# Mutating a minibinder against a Phenylobacterium GFA family protein

The chosen site on this GFA family protein from Phenylobacterium posed a mixed chemical problem. Arginines lay among nonpolar side chains, so a binder had to cover greasy surface while leaving charged groups with partners or access to water. All structures and outcomes here were computed, with no affinity measurements behind them.

Target sequence: MSEPANVRVCHCRLCQRWTGAPFFARAIFLAETFEWSGETTSAETSPRIVRRSCARCGTPLFACPNDPPARIGVAIATCDDRDALTPTVHIWTSAKVGWLSLDDGLDQDLETYVARPPRS

Starting binder, 69 residues: QLSNAEIVRRVLERGGLSPEQERLLRAAAEAGFDFVAYAERNGIRSFRELRASLAQFFRDPDNFLDSFL

Folding the sequences together gives this model.
Amino acid sequence: MSEPANVRVCHCRLCQRWTGAPFFARAIFLAETFEWSGETTSAETSPRIVRRSCARCGTPLFACPNDPPARIGVAIATCDDRDALTPTVHIWTSAKVGWLSLDDGLDQDLETYVARPPRS
Amino acid sequence: QLSNAEIVRRVLERGGLSPEQERLLRAAAEAGFDFVAYAERNGIRSFRELRASLAQFFRDPDNFLDSFL
């Protein structure tokens, strides 16, 4: 299993609408380390980003750039090792549902991911 | 109090944004960007000032677009 660049929980409205959940937890991988098989449906719900879902069951799977992808965001809930993919940050918390309290101690970024140095 | 949709409409009516900046503004609105709160936390008092600030914010869109992966 390759190591993700980061694992994030996104609260933006695009993620909420695509998944039907109040947020979307995903792991960011280098695209060269990711392969998928099976049929997907796609939507370009934001500029230059294509989101793909399972054509059979509709499950949200991953997002990638619509030109040759360098990185992709993979839905952690669809990974067998999902418990090992631990989020380090919440992003787009400006769009978080109001009834959800974030008490997990993770960093909170209002709209975009803020890269952080690796801990040593 | 103006809605985020009305703020977007007024900023776009003023013109002067590049086509890419307009697409980014619309994507931010769809994603739930709170333009009122943004203006407040940055001390912005006018639509002209807001548009200039947003244009600067989207000057390098790669980080913003990465947030949608």
């Amino acid at each position: 299993m390759s190591e993700p660049a980061n694992v994030r929980v996104c609260h933006c409205r695009l993620c909420q609408r695509w998944t039907g959940a109040p947020f979307f937890a995903r792991a960011i991988f280098l695209a060269e380390t990711f392969e998928w098989s099976g049929e997907t449906t796609s939507a370009e719900t934001s500029p230059r980003i294509v989101r793909r879902s399972c054509a059979r069951c509709g499950t949200p799977l991953f997002a990638c750039p619509n030109d040759p992808p360098a990185r992709i965001g993979v839905a952690i809930a669809t990974c067998d090792d999902r418990d090992a993919l631990t989020p380090t940050v919440h992003i787009w918390t400006s769009a978080k549902v109001g009834w959800l309290s974030l008490d997990d101690g993770l960093d909170q970024d209002l709209e975009t991911y803020v890269a952080r140095p690796p801990r040593s | 109090q103006l809605s985020n949709a009305e703020i977007v409409r007024r900023v776009l009516e003023r013109g002067g944004l590049s086509p890419e900046q307009e697409r980014l503004l619309r994507a931010a609105a769809e994603a739930g960007f709170d333009f009122v709160a943004y203006a407040e936390r940055n001390g912005i008092r006018s639509f002209r000032e807001l548009r200039a600030s947003l244009a600067q914010f989207f000057r390098d869109p790669d980080n913003f677009l990465d947030s949608f992966l």

Each candidate was built from the best design so far, called the baseline, and compared with it. Mutations always refer to the binder.

## 1. Positions 20, 28 and 68

The first candidate changed glutamate 20 to glutamine, alanine 28 to leucine and phenylalanine 68 to tyrosine. Glu20 had formed a salt bridge with target Arg48, Ala28 had grazed target Trp92, and Phe68 had packed against target Cys12, Leu14, Ser46 and Trp92. Predicted binding was greatly weakened relative to the baseline. No reliable pose emerged, but losing the charge pair and pushing a hydroxyl into a largely nonpolar patch were both plausible costs.

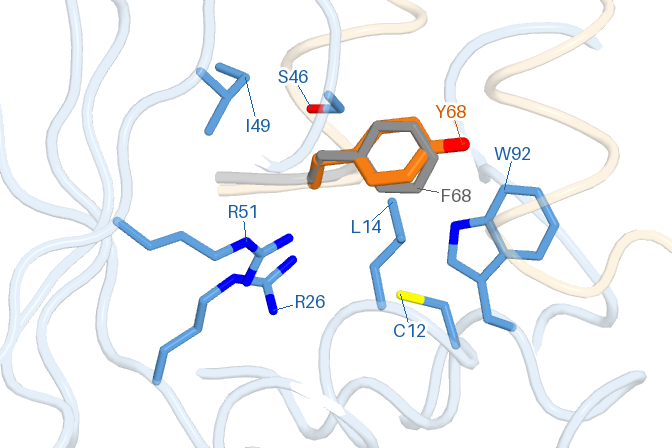
Phenylalanine 68 (old side chain, gray) to tyrosine (new, orange), near target Cys12, Leu14 and Trp92 (blue). Only one of the repeated predictions is pictured each time, with dashes for its possible hydrogen bonds; a bond that most other predictions lack is treated as absent in the text.

## 2. Positions 64 and 68

This candidate changed phenylalanine 64 to methionine and phenylalanine 68 to arginine, both in helix 5. Each ring had touched target Trp92. Compared with the baseline, it showed a large loss of predicted affinity. Its placement was uncertain, though a positive charge probably suited the greasy patch beside target Arg51 poorly.

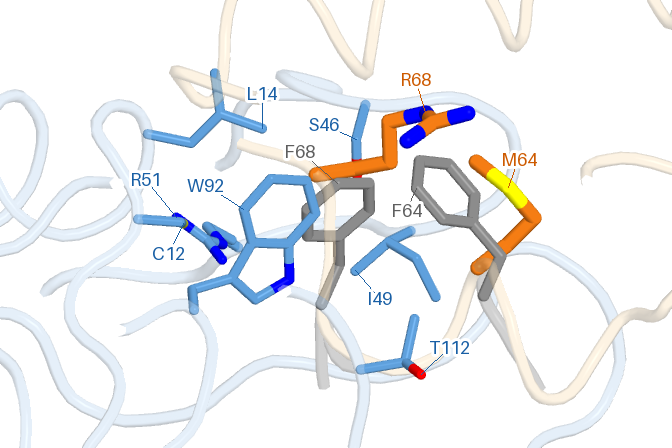
Phenylalanine 64 to methionine and phenylalanine 68 to arginine, overlaid on the baseline pose near target Arg51 and Trp92.

## 3. Positions 64 and 66

Phenylalanine 64 to arginine was paired with aspartate 66 to asparagine. Phe64 had rested on target Trp92, and Asp66 had made salt bridges with target Arg8 and Arg71. Their modelled effect was to weaken binding sharply. New contacts could not be trusted, but making the binder more positive beside these arginines was a likely penalty.

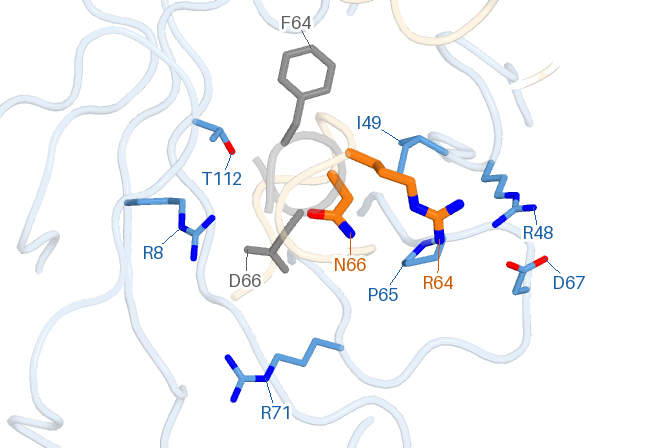
Phenylalanine 64 to arginine and aspartate 66 to asparagine, with target Arg8 and Arg71.

## 4. Positions 57, 65 and 68

The mutations were phenylalanine 57 to tyrosine, leucine 65 to glutamate and phenylalanine 68 to tyrosine. Phe57 had lacked a lasting contact, Leu65 had covered target Pro47, and Phe68 had occupied the patch around target Leu14. With these changes, the complex was expected to be much less stable. No dependable pose formed. Tyr68 was shared with the first candidate, which cast suspicion on its hydroxyl without isolating it.

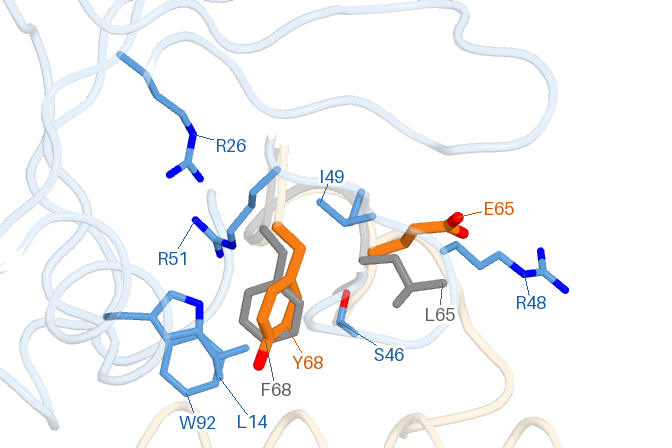
Leucine 65 to glutamate and phenylalanine 68 to tyrosine, near target Leu14, Arg48 and Trp92.

## 5. Positions 30 and 68

This candidate changed glutamate 30 to tryptophan and phenylalanine 68 to serine. The backbone of Glu30 had hydrogen-bonded to target Arg17, while Phe68 had lain against target Leu14 and Trp92. The pair markedly reduced predicted binding. The arrangement was unresolved, but small, polar serine probably left the nonpolar patch uncovered.

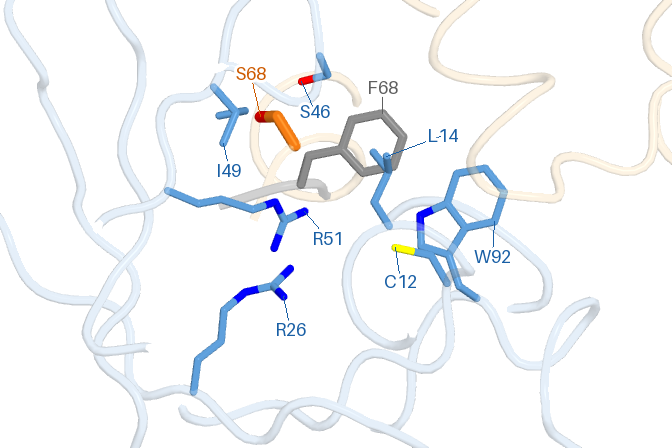
Phenylalanine 68 to serine, with target Cys12, Leu14 and Trp92.

## 6. Positions 31 and 64

Alanine 31 to isoleucine accompanied phenylalanine 64 to histidine. Ala31, in helix 2, had nestled against target Cys12, Leu14 and Trp92 and shared a backbone hydrogen bond with target Arg13. Phe64 had also touched that tryptophan. Computed binding was severely diminished, with no credible pose. A branched side chain may have crowded the close backbone approach, and histidine offered a more polar ring.

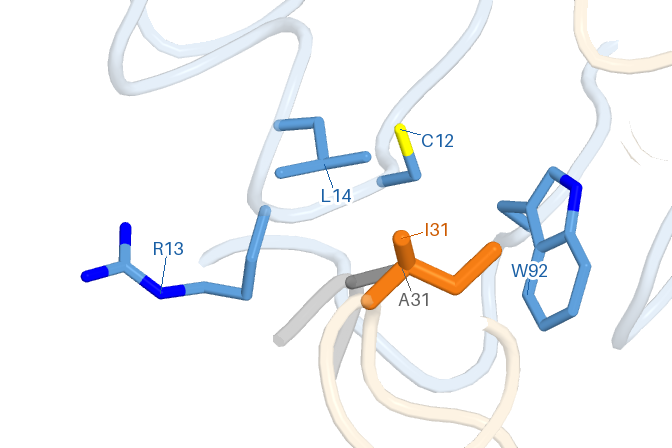
Alanine 31 to isoleucine, beside target Cys12, Arg13, Leu14 and Trp92.

## 7. Positions 27 and 67

Here the mutations were alanine 27 to tyrosine and serine 67 to glutamine. Ala27 had brushed target Pro47, while Ser67 had hydrogen-bonded to target Arg26 and Trp92 and touched Thr112. The prediction was weaker binding than the baseline. The pose was uncertain, but glutamine may have been too long to reproduce serine's short-range bonding.

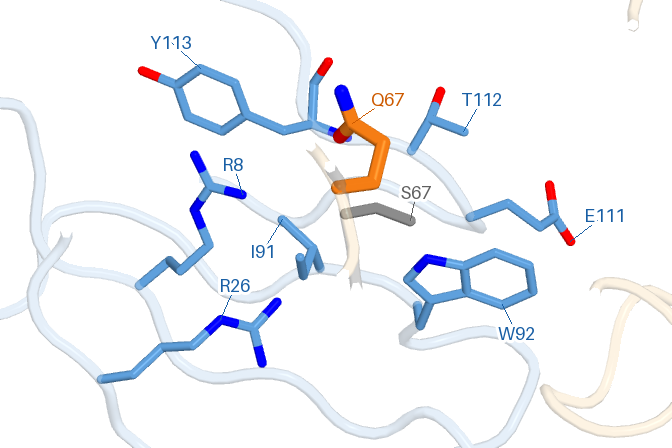
Serine 67 to glutamine, among target Arg26, Trp92 and Thr112.

## 8. Positions 33 and 68

This candidate changed phenylalanine 33 to methionine and phenylalanine 68 to leucine. Phe33, in a loop, had packed on target Trp92 and Glu111. Phe68 had filled the neighboring patch, its backbone bonded to target Arg51. Relative to the baseline, predicted affinity rose.

Met33 kept the same partners. Leu68 retained target Leu14, Trp92 and the Arg51 bond, but left Cys12 and Ser46. Nonpolar side chains less rigid than rings may have fitted more easily, although neither mutation was tested alone. Both entered the baseline.

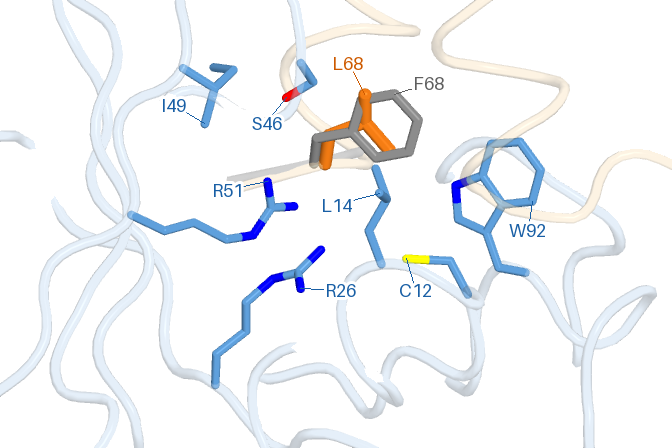
Phenylalanine 68 to leucine, with target Leu14, Arg51 and Trp92.

## 9. Positions 67 and 68

Serine 67 to proline was combined with leucine 68 to valine. Both original residues had contacted target Trp92, Ser67 through a hydrogen bond. The computed effect was to weaken binding greatly, leaving no convincing pose. Proline lacks both a hydroxyl and a backbone NH, and valine is short and suits helices poorly, so either could have disturbed helix 5.

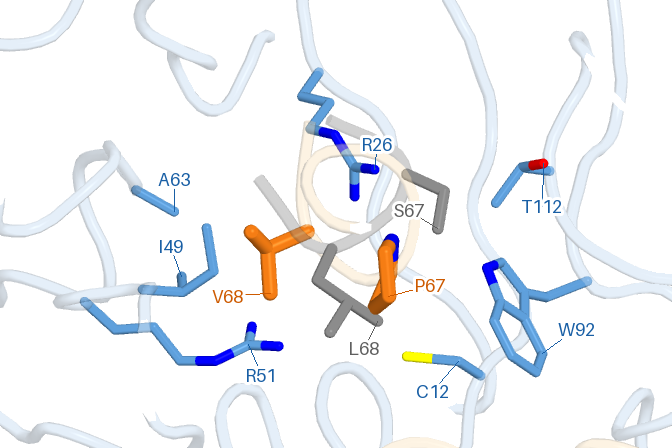
Serine 67 to proline and leucine 68 to valine, near target Arg26, Arg51 and Trp92.

## 10. Positions 28 and 31

The mutations were alanine 28 to arginine and alanine 31 to serine. Ala28 had skimmed target Trp92, and Ala31 had sat against target Cys12, Leu14 and Trp92. Given these changes, the modelled complex was far less stable. Its geometry was unreliable, but both mutations brought polar groups to a surface that probably preferred hydrocarbon.

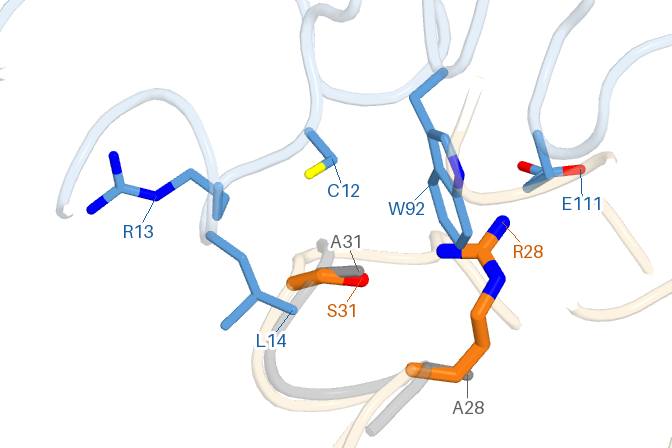
Alanine 28 to arginine and alanine 31 to serine, overlaid on the baseline pose near target Leu14 and Trp92.

## 11. Positions 24, 58 and 68

This candidate changed leucine 24 to lysine, phenylalanine 58 to leucine and leucine 68 to methionine. Leu24 had grazed target Pro47, Phe58 had no persistent target contact, and Leu68 had packed on target Leu14 and Trp92. Together they cut predicted binding steeply. Without a trustworthy pose the cause remained open, though Lys24 may have repelled target Arg48, or Leu58 may have loosened the binder's fold.

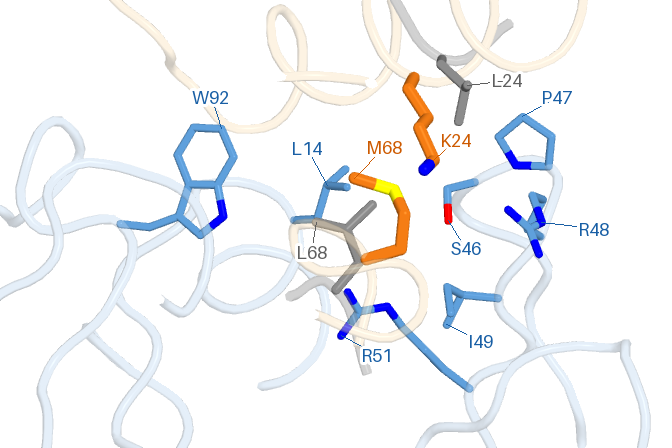
Leucine 24 to lysine and leucine 68 to methionine, with target Pro47, Arg48 and Trp92.

## 12. Positions 64 and 69

Phenylalanine 64 to tyrosine came with leucine 69 to glutamine. Phe64 had touched target Trp92 and Thr112, and the terminal Leu69 had packed on target Cys64 and Arg71. Predicted binding was heavily diminished. No clear pose resulted, but both changes put polar groups where nonpolar packing had probably helped.

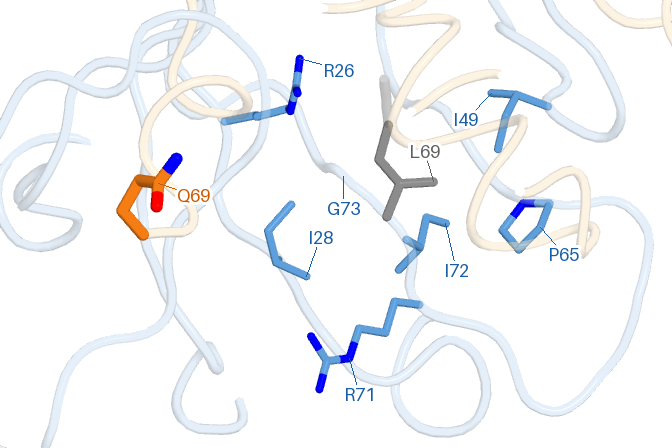
Leucine 69 to glutamine, overlaid on the baseline pose near target Ile28, Ile49 and Arg71.

## 13. Positions 33, 66 and 67

The mutations were methionine 33 to lysine, aspartate 66 to glutamine and serine 67 to asparagine. Met33 and Ser67 had contacted target Trp92, and Asp66 had paired with target Arg8 and Arg71. Binding was predicted to be much weaker than the baseline. Placement was doubtful, and with packing, charge and hydrogen bonding all altered, no single cause could be assigned.

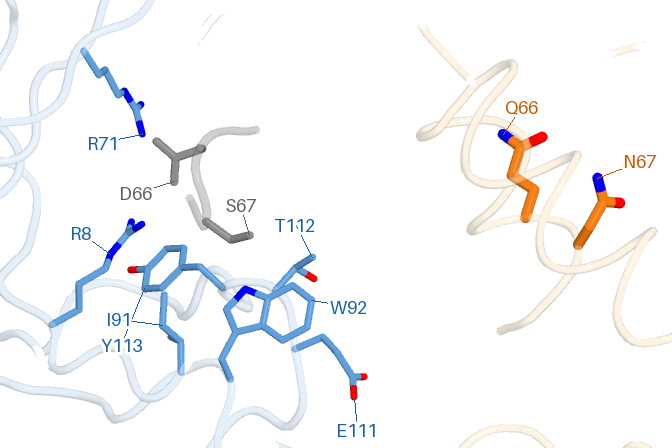
Aspartate 66 to glutamine and serine 67 to asparagine, overlaid on the baseline pose near target Arg8, Arg71 and Trp92.

## 14. Positions 23 and 24

This candidate changed arginine 23 to leucine and leucine 24 to tyrosine, in helix 2. Both original residues had only skirted target Pro47. Against the baseline, it showed a gain in computed affinity. Leu23 still grazed target Pro47, and Tyr24 lightly touched target Arg48. These contacts explained little, although removing a positive charge near that arginine may have helped. Both mutations were carried forward.

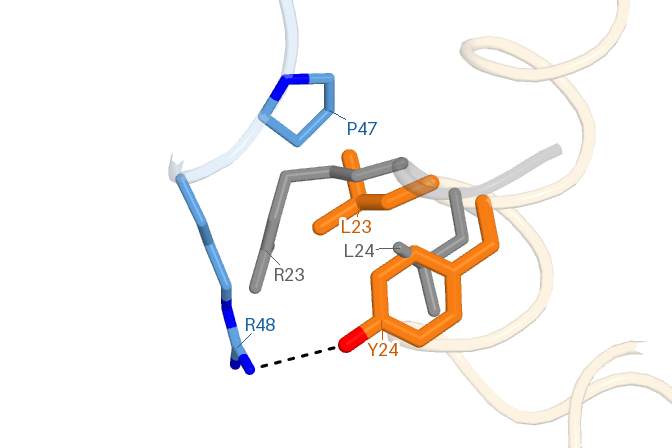
Arginine 23 to leucine and leucine 24 to tyrosine, beside target Pro47 and Arg48.

## 15. Positions 67 and 69

Serine 67 to leucine was paired with leucine 69 to tryptophan. Ser67 had hydrogen-bonded to target Arg26 and Trp92, and Leu69 had packed on target Ile28, Cys64 and Arg71. Their predicted effect was to weaken binding substantially.

Trp69 reached further, to target Ile49, Pro65 and Ile72, but Leu67 lost serine's bonds and merely touched target Tyr113. Binder Phe57 and Asn63 lost their contacts with target Thr112, and binder Phe64 left target Trp92. The added bulk had probably displaced helix 5.

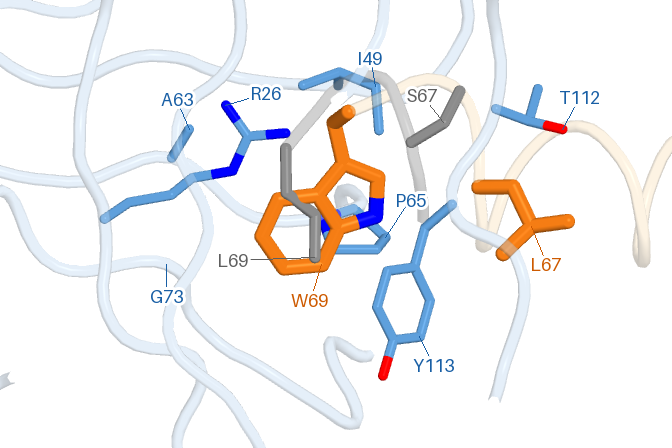
Serine 67 to leucine and leucine 69 to tryptophan, with target Arg26, Ile49, Pro65 and Tyr113.

## 16. Positions 20 and 31

The mutations were glutamate 20 to arginine and alanine 31 to leucine. Glu20 had paired with target Arg48, and Ala31 had packed on target Cys12, Leu14 and Trp92. With both in place, the complex was expected to be far less stable.

Arg20 now faced target Arg48, suggesting that repulsion had replaced attraction. Leu31 kept alanine's contacts, but binder Leu68 shifted from target Trp92 to Ile49, possibly through crowding. New packing of binder Leu23 on target Pro47 evidently did not compensate.

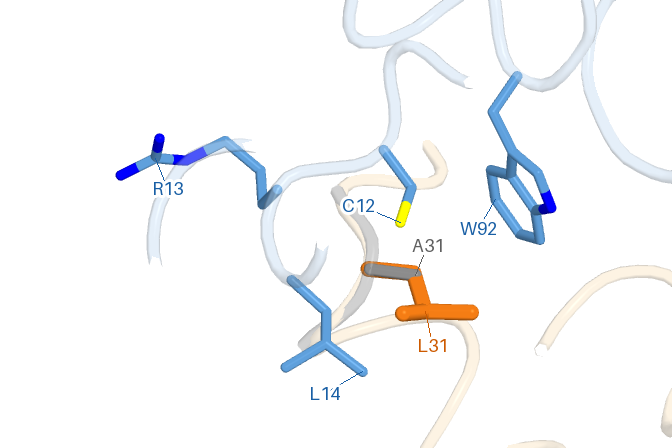
Alanine 31 to leucine, against target Cys12, Arg13, Leu14 and Trp92.

## 17. Positions 28, 57 and 61

This candidate changed alanine 28 to isoleucine, phenylalanine 57 to methionine and proline 61 to glutamate. Ala28 had scarcely reached target Trp92, Phe57 had rested on target Thr112, and Pro61 had no regular partner. The combination boosted predicted binding.

Ile28 packed on target Trp92, Met57 kept target Thr112, and Glu61 made no lasting contact. Binder Leu23, Glu30 and Asn63 gained packing on target Pro47, Leu14 and Tyr113, respectively. Binder Ala27 left target Pro47, Phe64 left target Trp92, and Asn63 lost its bond to target Thr112. Filling space beside the tryptophan may have helped, as might added negative charge, but neither was isolated. All three mutations joined the baseline.

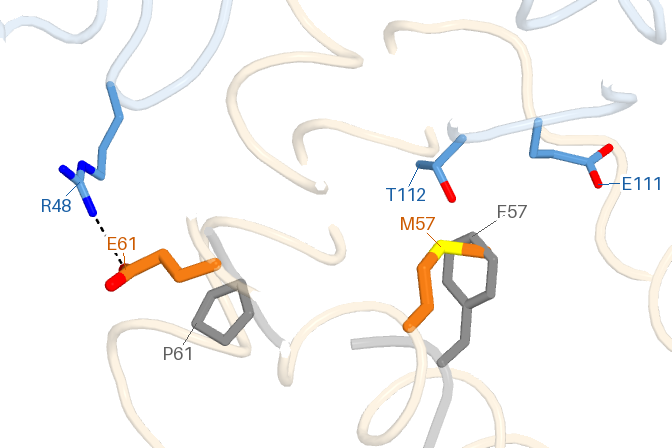
Phenylalanine 57 to methionine and proline 61 to glutamate, with target Arg48, Glu111 and Thr112.

## 18. Positions 27 and 66

Alanine 27 to glutamine accompanied aspartate 66 to valine. Ala27 had lightly touched target Leu14, Ser46 and Pro47. Asp66 had hydrogen-bonded to target Asn6 and Arg26, packed on target Ile28 and formed a salt bridge with target Arg71. Predicted binding was essentially preserved.

Gln27 packed on target Ser46 and Pro47. Val66 kept the packing and the backbone bond to target Arg26, while binder Asp62 took over the salt bridge. Other packing contacts came and went. The substitute charge pair may have offset the loss, suggesting that Asp66 was replaceable here. The baseline was retained.

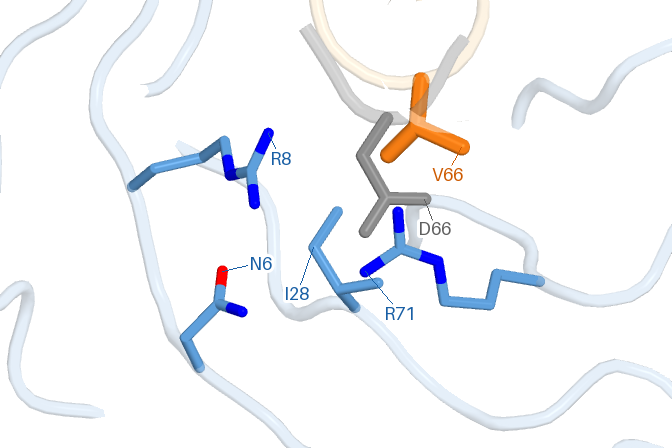
Aspartate 66 to valine, near target Asn6, Arg8, Ile28 and Arg71.

## What the predictions favored

The best design was candidate 17, which had a confidently modelled interface and was predicted to bind far better than the start. It carried Leu23, Tyr24, Ile28, Met33, Met57, Glu61 and Leu68.

Final sequence: QLSNAEIVRRVLERGGLSPEQELYLRAIAEAGMDFVAYAERNGIRSFRELRASLAQMFRDEDNFLDSLL

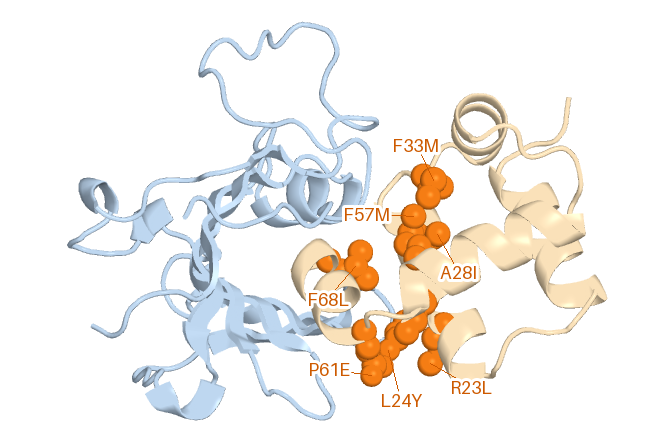
The final complex, with the target pale blue, the binder pale orange and side chains differing from the start as orange spheres.

The predictions favored nonpolar cover for target Trp92, supplied by binder Ile28, Met33 and a small Ala31 whose backbone bonded to target Arg13. At the binder's end they favored Ser67, hydrogen-bonded to target Trp92 and Tyr113, followed by Leu68 and Leu69, which packed on target Ile49 and bonded through their backbones to target Arg51. Binder Phe64 and Met57 covered target Thr112.

Around this core, the preferred designs offered acids to target arginines: binder Glu20 to Arg48, and binder Asp66 or Asp62 to Arg71. Binder Arg41 paired with target Glu111. Because mutations always came in groups, individual preferences remained inferences. The predictions argued against positive charge facing the target's arginines, polar groups at binder positions 64, 68 and 69, and bulkier replacements for binder Ala31 or Ser67.